The starting design was a nanobody of 115 residues, set against a DUF3997 domain-containing protein from Treponema denticola. Numbering runs sequentially along each chain and follows no antibody scheme.

Target sequence: MSDYLNVSDIPPEVLMYQYDDNFIVAKQKPRRYKEFNYTYNEGYKYSKGLDSEYYWIIKKKEKKNFGPLEYSQFIRLCDEFYVPENLRLN

Starting nanobody: QVQLQESGGGLVQAGGSLRLSCAVSGITVSIHWMYWYRQAPGKQRELVAIINTGGQTKYADSAKGRFTISRDNTKNTVYLQMDNLKPEDTAVYYCNAPKGLAEYWGQGTQVTVSS

A model of the two together, with the target as the first chain:
Amino acid sequence: MSDYLNVSDIPPEVLMYQYDDNFIVAKQKPRRYKEFNYTYNEGYKYSKGLDSEYYWIIKKKEKKNFGPLEYSQFIRLCDEFYVPENLRLN
Amino acid sequence: QVQLQESGGGLVQAGGSLRLSCAVSGITVSIHWMYWYRQAPGKQRELVAIINTGGQTKYADSAKGRFTISRDNTKNTVYLQMDNLKPEDTAVYYCNAPKGLAEYWGQGTQVTVSS
């Protein structure tokens, strides 16, 4: 993989990730900032709030990002996209 | 090799202004979340400002209205404009870039605000 393609398209905190030639998948927990008097979510819909973990899929060749996903959504999209089992973060 | 190099700190009187720069190599600032933090002696490091990949900015309450984070993608550089400085702003200022599982920091630049 070239140095320009990276997991940095996924918001922090990235907890773990895996990749191959076609996909990057990651587990992410929204970073909290005590210095703000408001919740910073960067416009993302965190369906279970900021204290939960979420999943992301990047289709590298199509340059498309999917997330934040709950675990069940992540697995359904992995099935739909044919993401290899060894990338599914378990 | 990722390097972040802060500059532009110094001594300034209260009410004055400074512009900090963070020259970045090894990563592209336009596609990374970029942060400014500061740490005063004996205190915990605290967040000052964020600029995300889409160019959206957010500020700690202590900085809001006085500080502006920005970037110049052609120079691969992030800035922190600091106006109406107060003695409480005295600290070492750090730029920061999380990337995947890693997090990169500069060496810091000292800002000292005299009353």
């Amino acid at each position: 993989m070239s140095d320009y393609l990276n997991v940095s398209d996924i918001p922090p905190e990235v907890l773990m990730y895996q990749y191959d030639d076609n996909f990057i998948v990651a587990k992410q927990k929204p970073r909290r900032y005590k210095e703000f008097n408001y919740t910073y979510n960067e416009g993302y819909k965190y369906s279970k709030g900021l204290d939960s973990e979420y999943y992301w899929i990047i289709k590298k060749k199509e340059k498309k990002n999917f997330g934040p996903l709950e675990y069940s959504q992540f697995i359904r999209l992995c099935d739909e996209f044919y993401v290899p089992e060894n990338l599914r973060l378990n | 090799q990722v390097q972040l190099q802060e500059s532009g700190g110094g001594l300034v009187q209260a009410g004055g202004s400074l512009r900090l720069s963070c020259a970045v190599s090894g990563i592209t600032v336009s596609i990374h979340w970029m942060y400014w933090y500061r740490q005063a002696p004996g205190k915990q490091r605290e967040l000052v400002a964020i600029i995300n990949t889409g160019g959206q900015t957010k500020y700690a309450d202590s900085a809001k209205g006085r500080f502006t984070i920005s970037r110049d993608n052609t120079k691969n550089t992030v800035y922190l404009q600091m106006d109406n400085l107060k003695p409480e702003d005295t600290a070492v200022y750090y730029c920061n870039a999380p990337k995947g599982l890693a997090e990169y920091w500069g060496q810091g630049t000292q800002v000292t605000v005299s009353s």

The nanobody met the target with all three CDRs and part of its framework. In CDR1, His32 hydrogen-bonded to the target's helical Ser8, while Trp33 rested against its Pro11, Pro12 and Glu42. The binder's Leu47, Ile50 and Lys58 covered an aromatic loop patch formed by the target's Tyr33, Phe36 and Tyr40. From CDR3, Leu101 reached the target's strand around Val14 and Tyr17, and Glu103 formed a salt bridge with its Arg31.

Nothing here was measured: the structures are models, and every statement about binding comes from a computed assessment of the interface. Each variant was built from the best design so far, the incumbent, and compared with it.

## Variant 1: Trp33Arg

With Trp33Arg in CDR1, predicted affinity increased. Tryptophan had simply lain against the target's Pro11, Pro12 and Glu42. Arginine kept the proline contacts, formed a salt bridge with Glu42 and hydrogen-bonded to the backbone of the target's Ser8. Its long stem and charged tip seem to suit a site that is partly nonpolar and partly acidic. Although the binder's His32 and Asn52 lost hydrogen bonds, this variant became the incumbent.

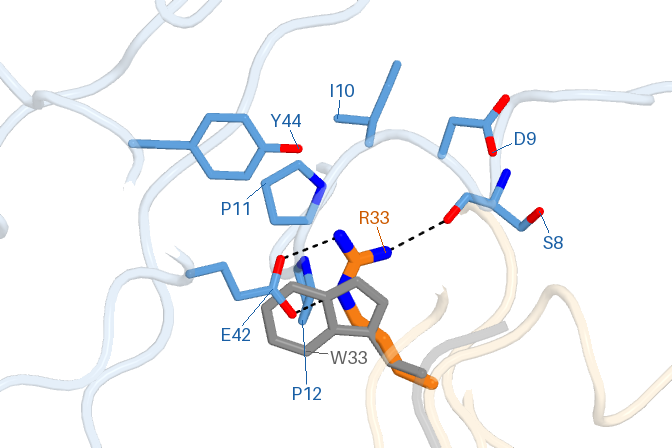
Trp33Arg beside the target's Ser8, Pro11, Pro12 and Glu42, with the old side chain in gray, the new one in orange and target residues in blue. Throughout, dashed lines are the polar contacts of just the one model drawn; the description keeps to bonds found in a majority of the models.

## Variant 2: Tyr59Arg and Leu101Tyr

Pairing Tyr59Arg in CDR2 with Leu101Tyr in CDR3 gave a design that ranked worse. Leucine had fitted against the target's Val14, Leu15 and Tyr17, whereas tyrosine reached only Tyr17. Binder position 59 stayed peripheral, and neighboring Lys58 lost touch with the target's Tyr38. Reduced nonpolar contact along the strand is a plausible cause, but the edits were not separated, and both were dropped.

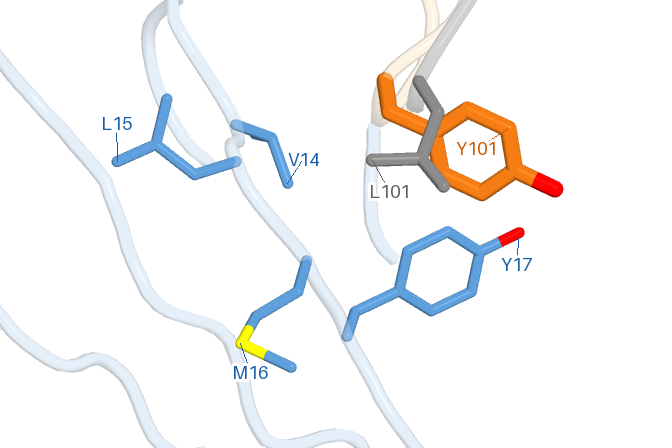
Leu101Tyr next to the target's Val14, Leu15 and Tyr17.

## Variant 3: Arg33Tyr and Pro98Arg

The combination of Arg33Tyr in CDR1 and Pro98Arg in CDR3 ranked far lower. The new tyrosine hydrogen-bonded to the target's Glu42, but the salt bridge there and the bond to the Ser8 backbone were gone. Where proline had only grazed the target, Arg98 paired with its Glu13 while also coming close to its positively charged Arg31. The binder's Glu103 lost its salt bridge to that arginine. Either site could have contributed, and the incumbent stayed.

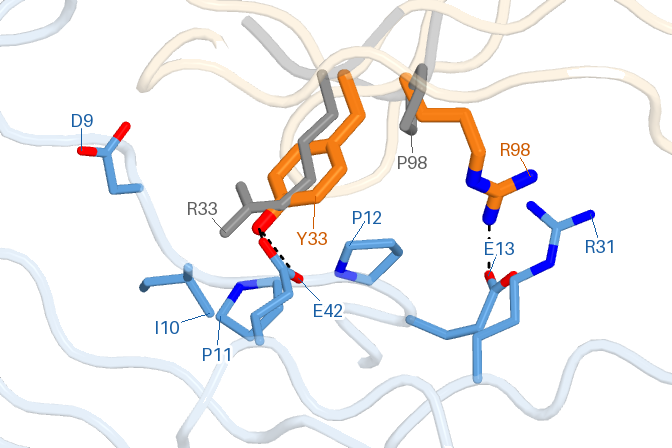
Arg33Tyr and Pro98Arg among the target's Pro11, Pro12, Glu13, Arg31 and Glu42.

## Variant 4: Asn96Trp

Asn96Trp, at the base of CDR3, was strongly disfavored by the calculation. Asparagine had made only glancing contact with the target's Arg31. With tryptophan, the complex could not be modelled reliably, so there were no new contacts to interpret. The large ring may not have had room, but that is conjecture. Asn96 was retained.

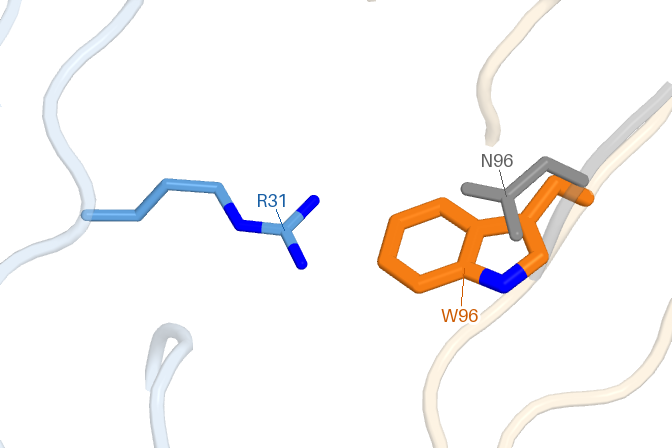
Asn96Trp near the target's Arg31.

## Variant 5: Arg33Tyr

On its own, Arg33Tyr in CDR1 ranked worse. Tyrosine again lay against the target's Pro11 and Pro12 and hydrogen-bonded to Glu42, without replacing arginine's charge pairing or its bond to the Ser8 backbone. The drop was smaller than in variant 3, built on the same incumbent, which suggests that Pro98Arg had added a penalty of its own. Arg33 stayed.

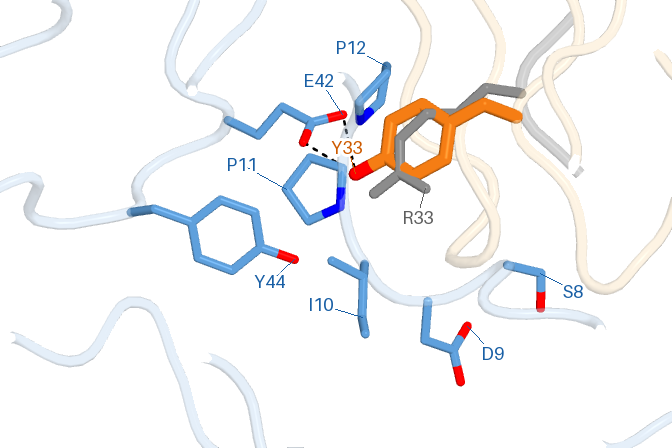
Arg33Tyr with the target's Ser8, Pro11, Pro12 and Glu42.

## Variant 6: Lys58Tyr

The CDR2 edit Lys58Tyr ranked higher. Lysine had stretched across the target's Phe36, Tyr38 and Tyr40. Tyrosine kept Phe36 and Tyr40 and exchanged Tyr38 for Glu42. A broad ring probably complements this aromatic patch better than a flexible, charged chain does. The edit was carried forward, even though the binder's Glu46 now sat near the like charge of the target's Glu35.

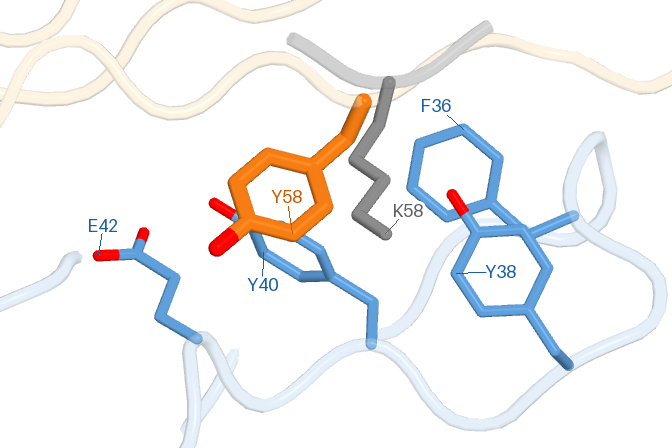
Lys58Tyr against the target's Phe36, Tyr38, Tyr40 and Glu42.

## Variant 7: Tyr59His

Predicted affinity was essentially unchanged by Tyr59His in CDR2. Tyrosine had merely brushed the target's Phe36 and Tyr38, and histidine brushed Phe36 alone. A side chain so lightly involved apparently had little to gain or lose from this swap. The incumbent kept Tyr59.

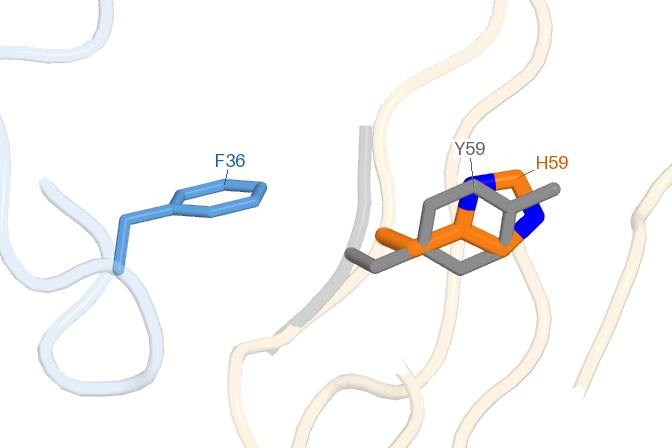
Tyr59His near the target's Phe36.

## Variant 8: Arg33Phe

Arg33Phe in CDR1 lowered predicted affinity sharply. In the incumbent, arginine bonded to the backbone of the target's Ser8 and Ile10 and paired with Glu42. Phenylalanine preserved contact with Pro11, Pro12 and Glu42, but its ring has neither a charge nor a hydrogen-bond donor. Tryptophan, tyrosine and phenylalanine had now all ranked below arginine, implying that covering the prolines was only part of this position's job. The edit was discarded.

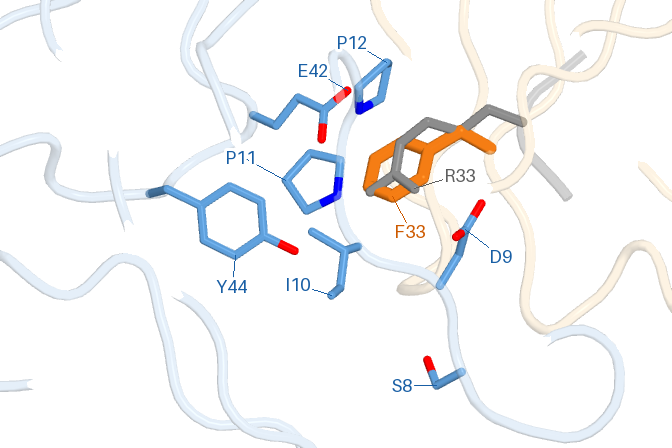
Arg33Phe alongside the target's Ser8, Ile10, Pro11, Pro12 and Glu42.

## Variant 9: Tyr35Phe and Asn52Gly

Together, Tyr35Phe in CDR1 and Asn52Gly in CDR2 ranked lower. Phenylalanine still leaned on the target's Tyr33 but lacked the hydroxyl that had hydrogen-bonded to it. Glycine gave up asparagine's hydrogen bond to the target's Glu42 and made no lasting contact in return. Each edit removed a polar link, so the cost cannot be assigned to either one. Neither was kept.

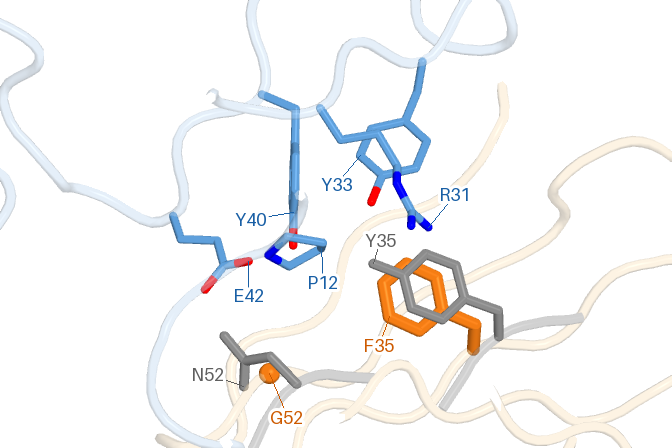
Tyr35Phe and Asn52Gly with the target's Tyr33, Tyr40 and Glu42.

## Variant 10: His32Asn and Pro98Glu

The calculation favored His32Asn in CDR1 combined with Pro98Glu in CDR3. Asparagine maintained histidine's hydrogen bond to the target's Ser8 with less surface contact. Glutamate traded proline's contact with the target's Pro12 for a salt bridge to its Arg31. Elsewhere, the binder's Tyr59 gained a backbone hydrogen bond to the target's Tyr38, while the binder's Tyr35 let go of the target's Tyr33.

An acid facing Arg31 is an appealing explanation, given how arginine fared at the same binder position, but it was not tested alone. Both edits entered the incumbent.

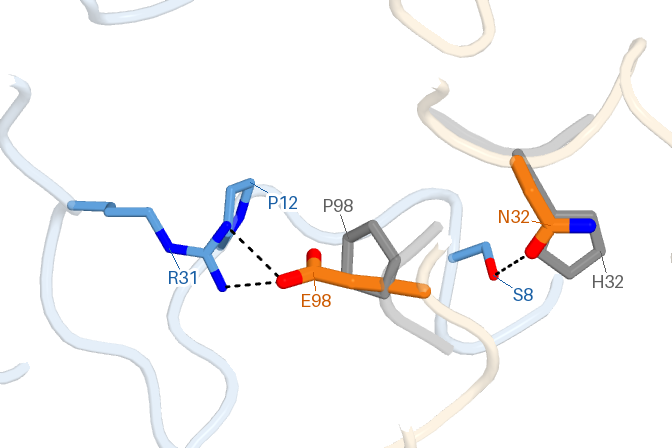
Pro98Glu and His32Asn near the target's Ser8, Pro12 and Arg31.

## Variant 11: Ile31Leu and Asn52His

Predicted affinity was much lower with Ile31Leu in CDR1 and Asn52His in CDR2. Isoleucine had skimmed the target's Asn6 and Ser8, and asparagine had sat against its Glu42. The edited nanobody had no dependable placement on the target, so contacts cannot explain the result or say which edit caused it. The incumbent was unchanged.

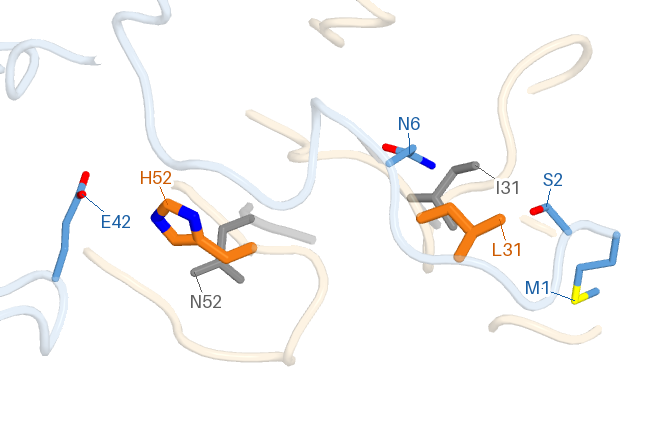
Asn52His and Ile31Leu with the target's Asn6 and Glu42.

## Variant 12: Tyr35Ser

Tyr35Ser in CDR1 ranked far worse. By this stage the tyrosine was hydrogen-bonding to the target's Arg31, and serine made no steady contact at all. The binder's Arg33 also lost its hold on the target's Pro11 and on the backbone of Ser8 and Ile10. Serine has a hydroxyl too, but it evidently lacked the reach, and the tyrosine ring may have helped support the surrounding interface. Tyr35 stayed.

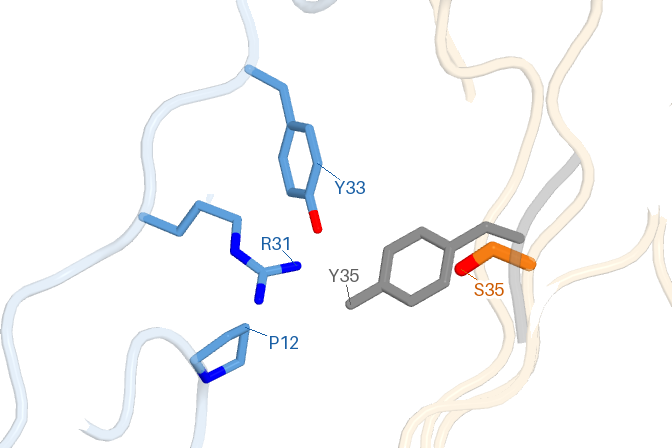
Tyr35Ser beside the target's Pro12, Arg31 and Tyr33.

## Variant 13: Glu98Tyr and Gly100Glu

The CDR3 edits Glu98Tyr and Gly100Glu left the ranking about level. Tyrosine replaced the salt bridge to the target's Arg31 with a hydrogen bond and close packing, while Glu100 only grazed the target's Tyr17. The hydrogen bond to the target's Ser8 passed from the binder's Asn32 to the backbone of its Ile31. Arg31 may therefore accept a neutral, polar partner, although the edits could have offset each other. They were not adopted.

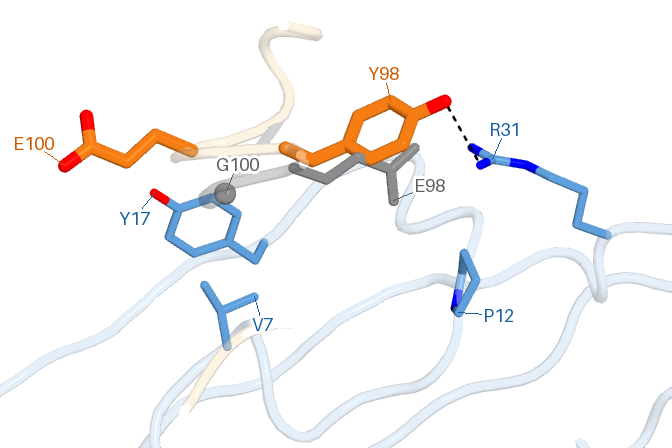
Glu98Tyr and Gly100Glu near the target's Tyr17 and Arg31.

## Variant 14: Tyr58Asp

Predicted affinity decreased steeply with Tyr58Asp in CDR2. Aspartate still touched the target's Phe36 and Tyr40 and even hydrogen-bonded to Tyr38, but contact with Glu42 disappeared, as did the backbone bond from the binder's Tyr59 to Tyr38. A small acid probably covers the aromatic patch poorly, and its charge may be unwelcome near Glu42. Tyrosine, which had also outranked lysine, remained.

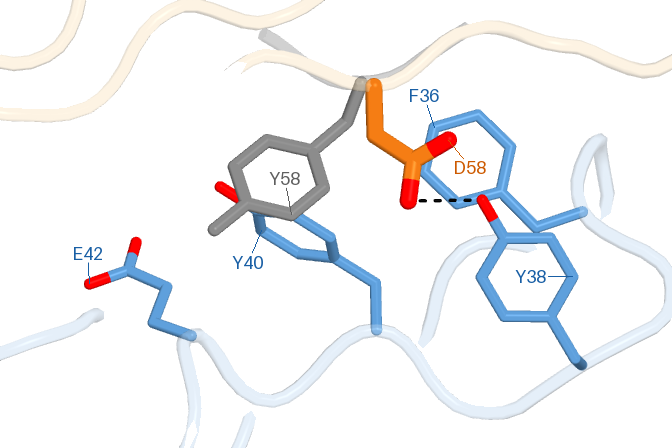
Tyr58Asp facing the target's Phe36, Tyr38, Tyr40 and Glu42.

## Variant 15: Ile31Leu and Asn32Gly

Ile31Leu and Asn32Gly, adjacent in CDR1, ranked better as a pair. Glycine surrendered asparagine's hydrogen bond to the target's Ser8, but the backbones of the binder's Leu31 and Gly100 now both bonded to that serine. The binder's Arg33 lost contact with the target's Pro11. Glycine's flexibility may have let the loop settle closer, though neither edit was isolated.

Leucine's presence here also casts suspicion on Asn52His in variant 11, without proving it responsible. This variant became the incumbent.

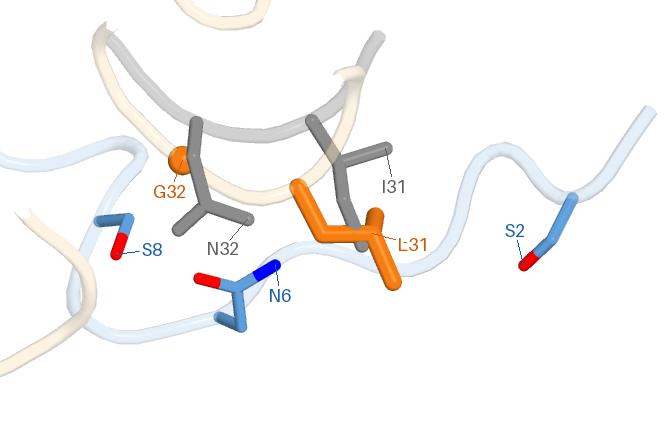
Ile31Leu and Asn32Gly by the target's Asn6 and Ser8.

## Variant 16: Thr53Ile

Thr53Ile in CDR2 was disfavored by the calculation. Threonine had rested against the target's Ser8 and hydrogen-bonded to its Asp9. Isoleucine touched both but could not make the bond, which likely left an acidic group facing a nonpolar one. The binder's Arg33 regained contact with the target's Pro11, but that was not enough, and Thr53 was retained.

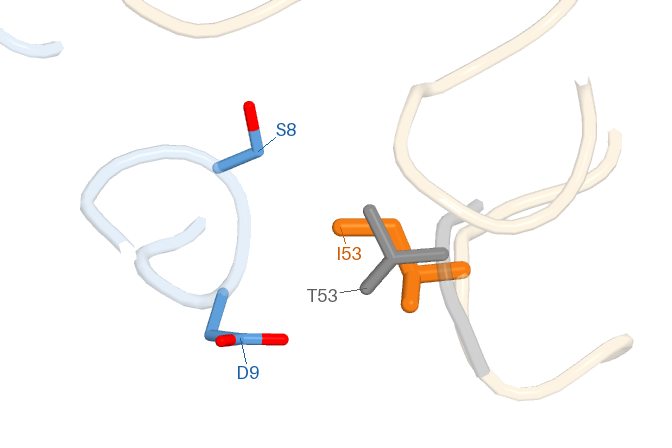
Thr53Ile next to the target's Ser8 and Asp9.

## The final design

Variant 15 was the best overall. It ranked far higher than the starting design and had a confidently predicted interface. Its net edits were Ile31Leu, His32Gly, Trp33Arg, Lys58Tyr and Pro98Glu.

Final nanobody: QVQLQESGGGLVQAGGSLRLSCAVSGITVSLGRMYWYRQAPGKQRELVAIINTGGQTYYADSAKGRFTISRDNTKNTVYLQMDNLKPEDTAVYYCNAEKGLAEYWGQGTQVTVSS

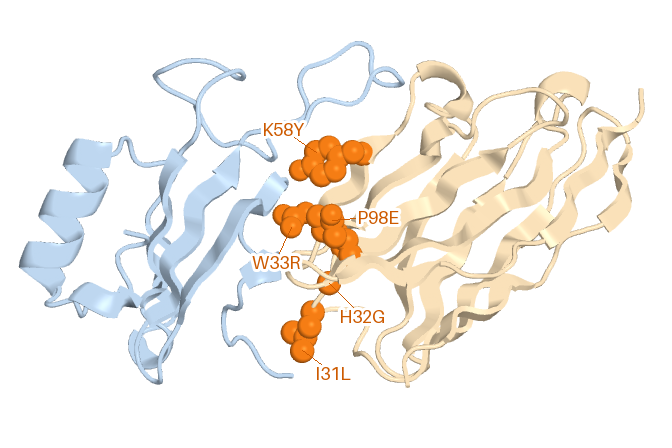
The whole final complex, with the target in pale blue, the binder in pale orange and the side chains that differ from the start as orange spheres.

## What this target wants

The clearest preferences in the predictions were for arginine at binder position 33, linking the target's Glu42 to the backbone of its Ser8 and Ile10, and tyrosine at 58, covering its Phe36 and Tyr40. They also favored keeping Tyr35 within reach of the target's Arg31 and the hydroxyl of Thr53 beside its Asp9.

With less certainty, because the edits came in pairs, they favored glutamate or perhaps tyrosine at binder position 98, Leu31 with Gly32 near the target's Ser8, Asn52 beside its Glu42 and Leu101 on its strand. The binder's Leu47, Ile50 and Asp61 held the target's loop from Tyr33 to Tyr40 in both the starting and final models, but were never varied.

The predictions argued against aromatic residues at binder position 33, serine at 35, isoleucine at 53, aspartate at 58, tryptophan at 96 and, probably, a positive charge at 98. Overall, they favored nonpolar contact over the target's aromatic patch, with polar partners long enough to reach the charged residues around it.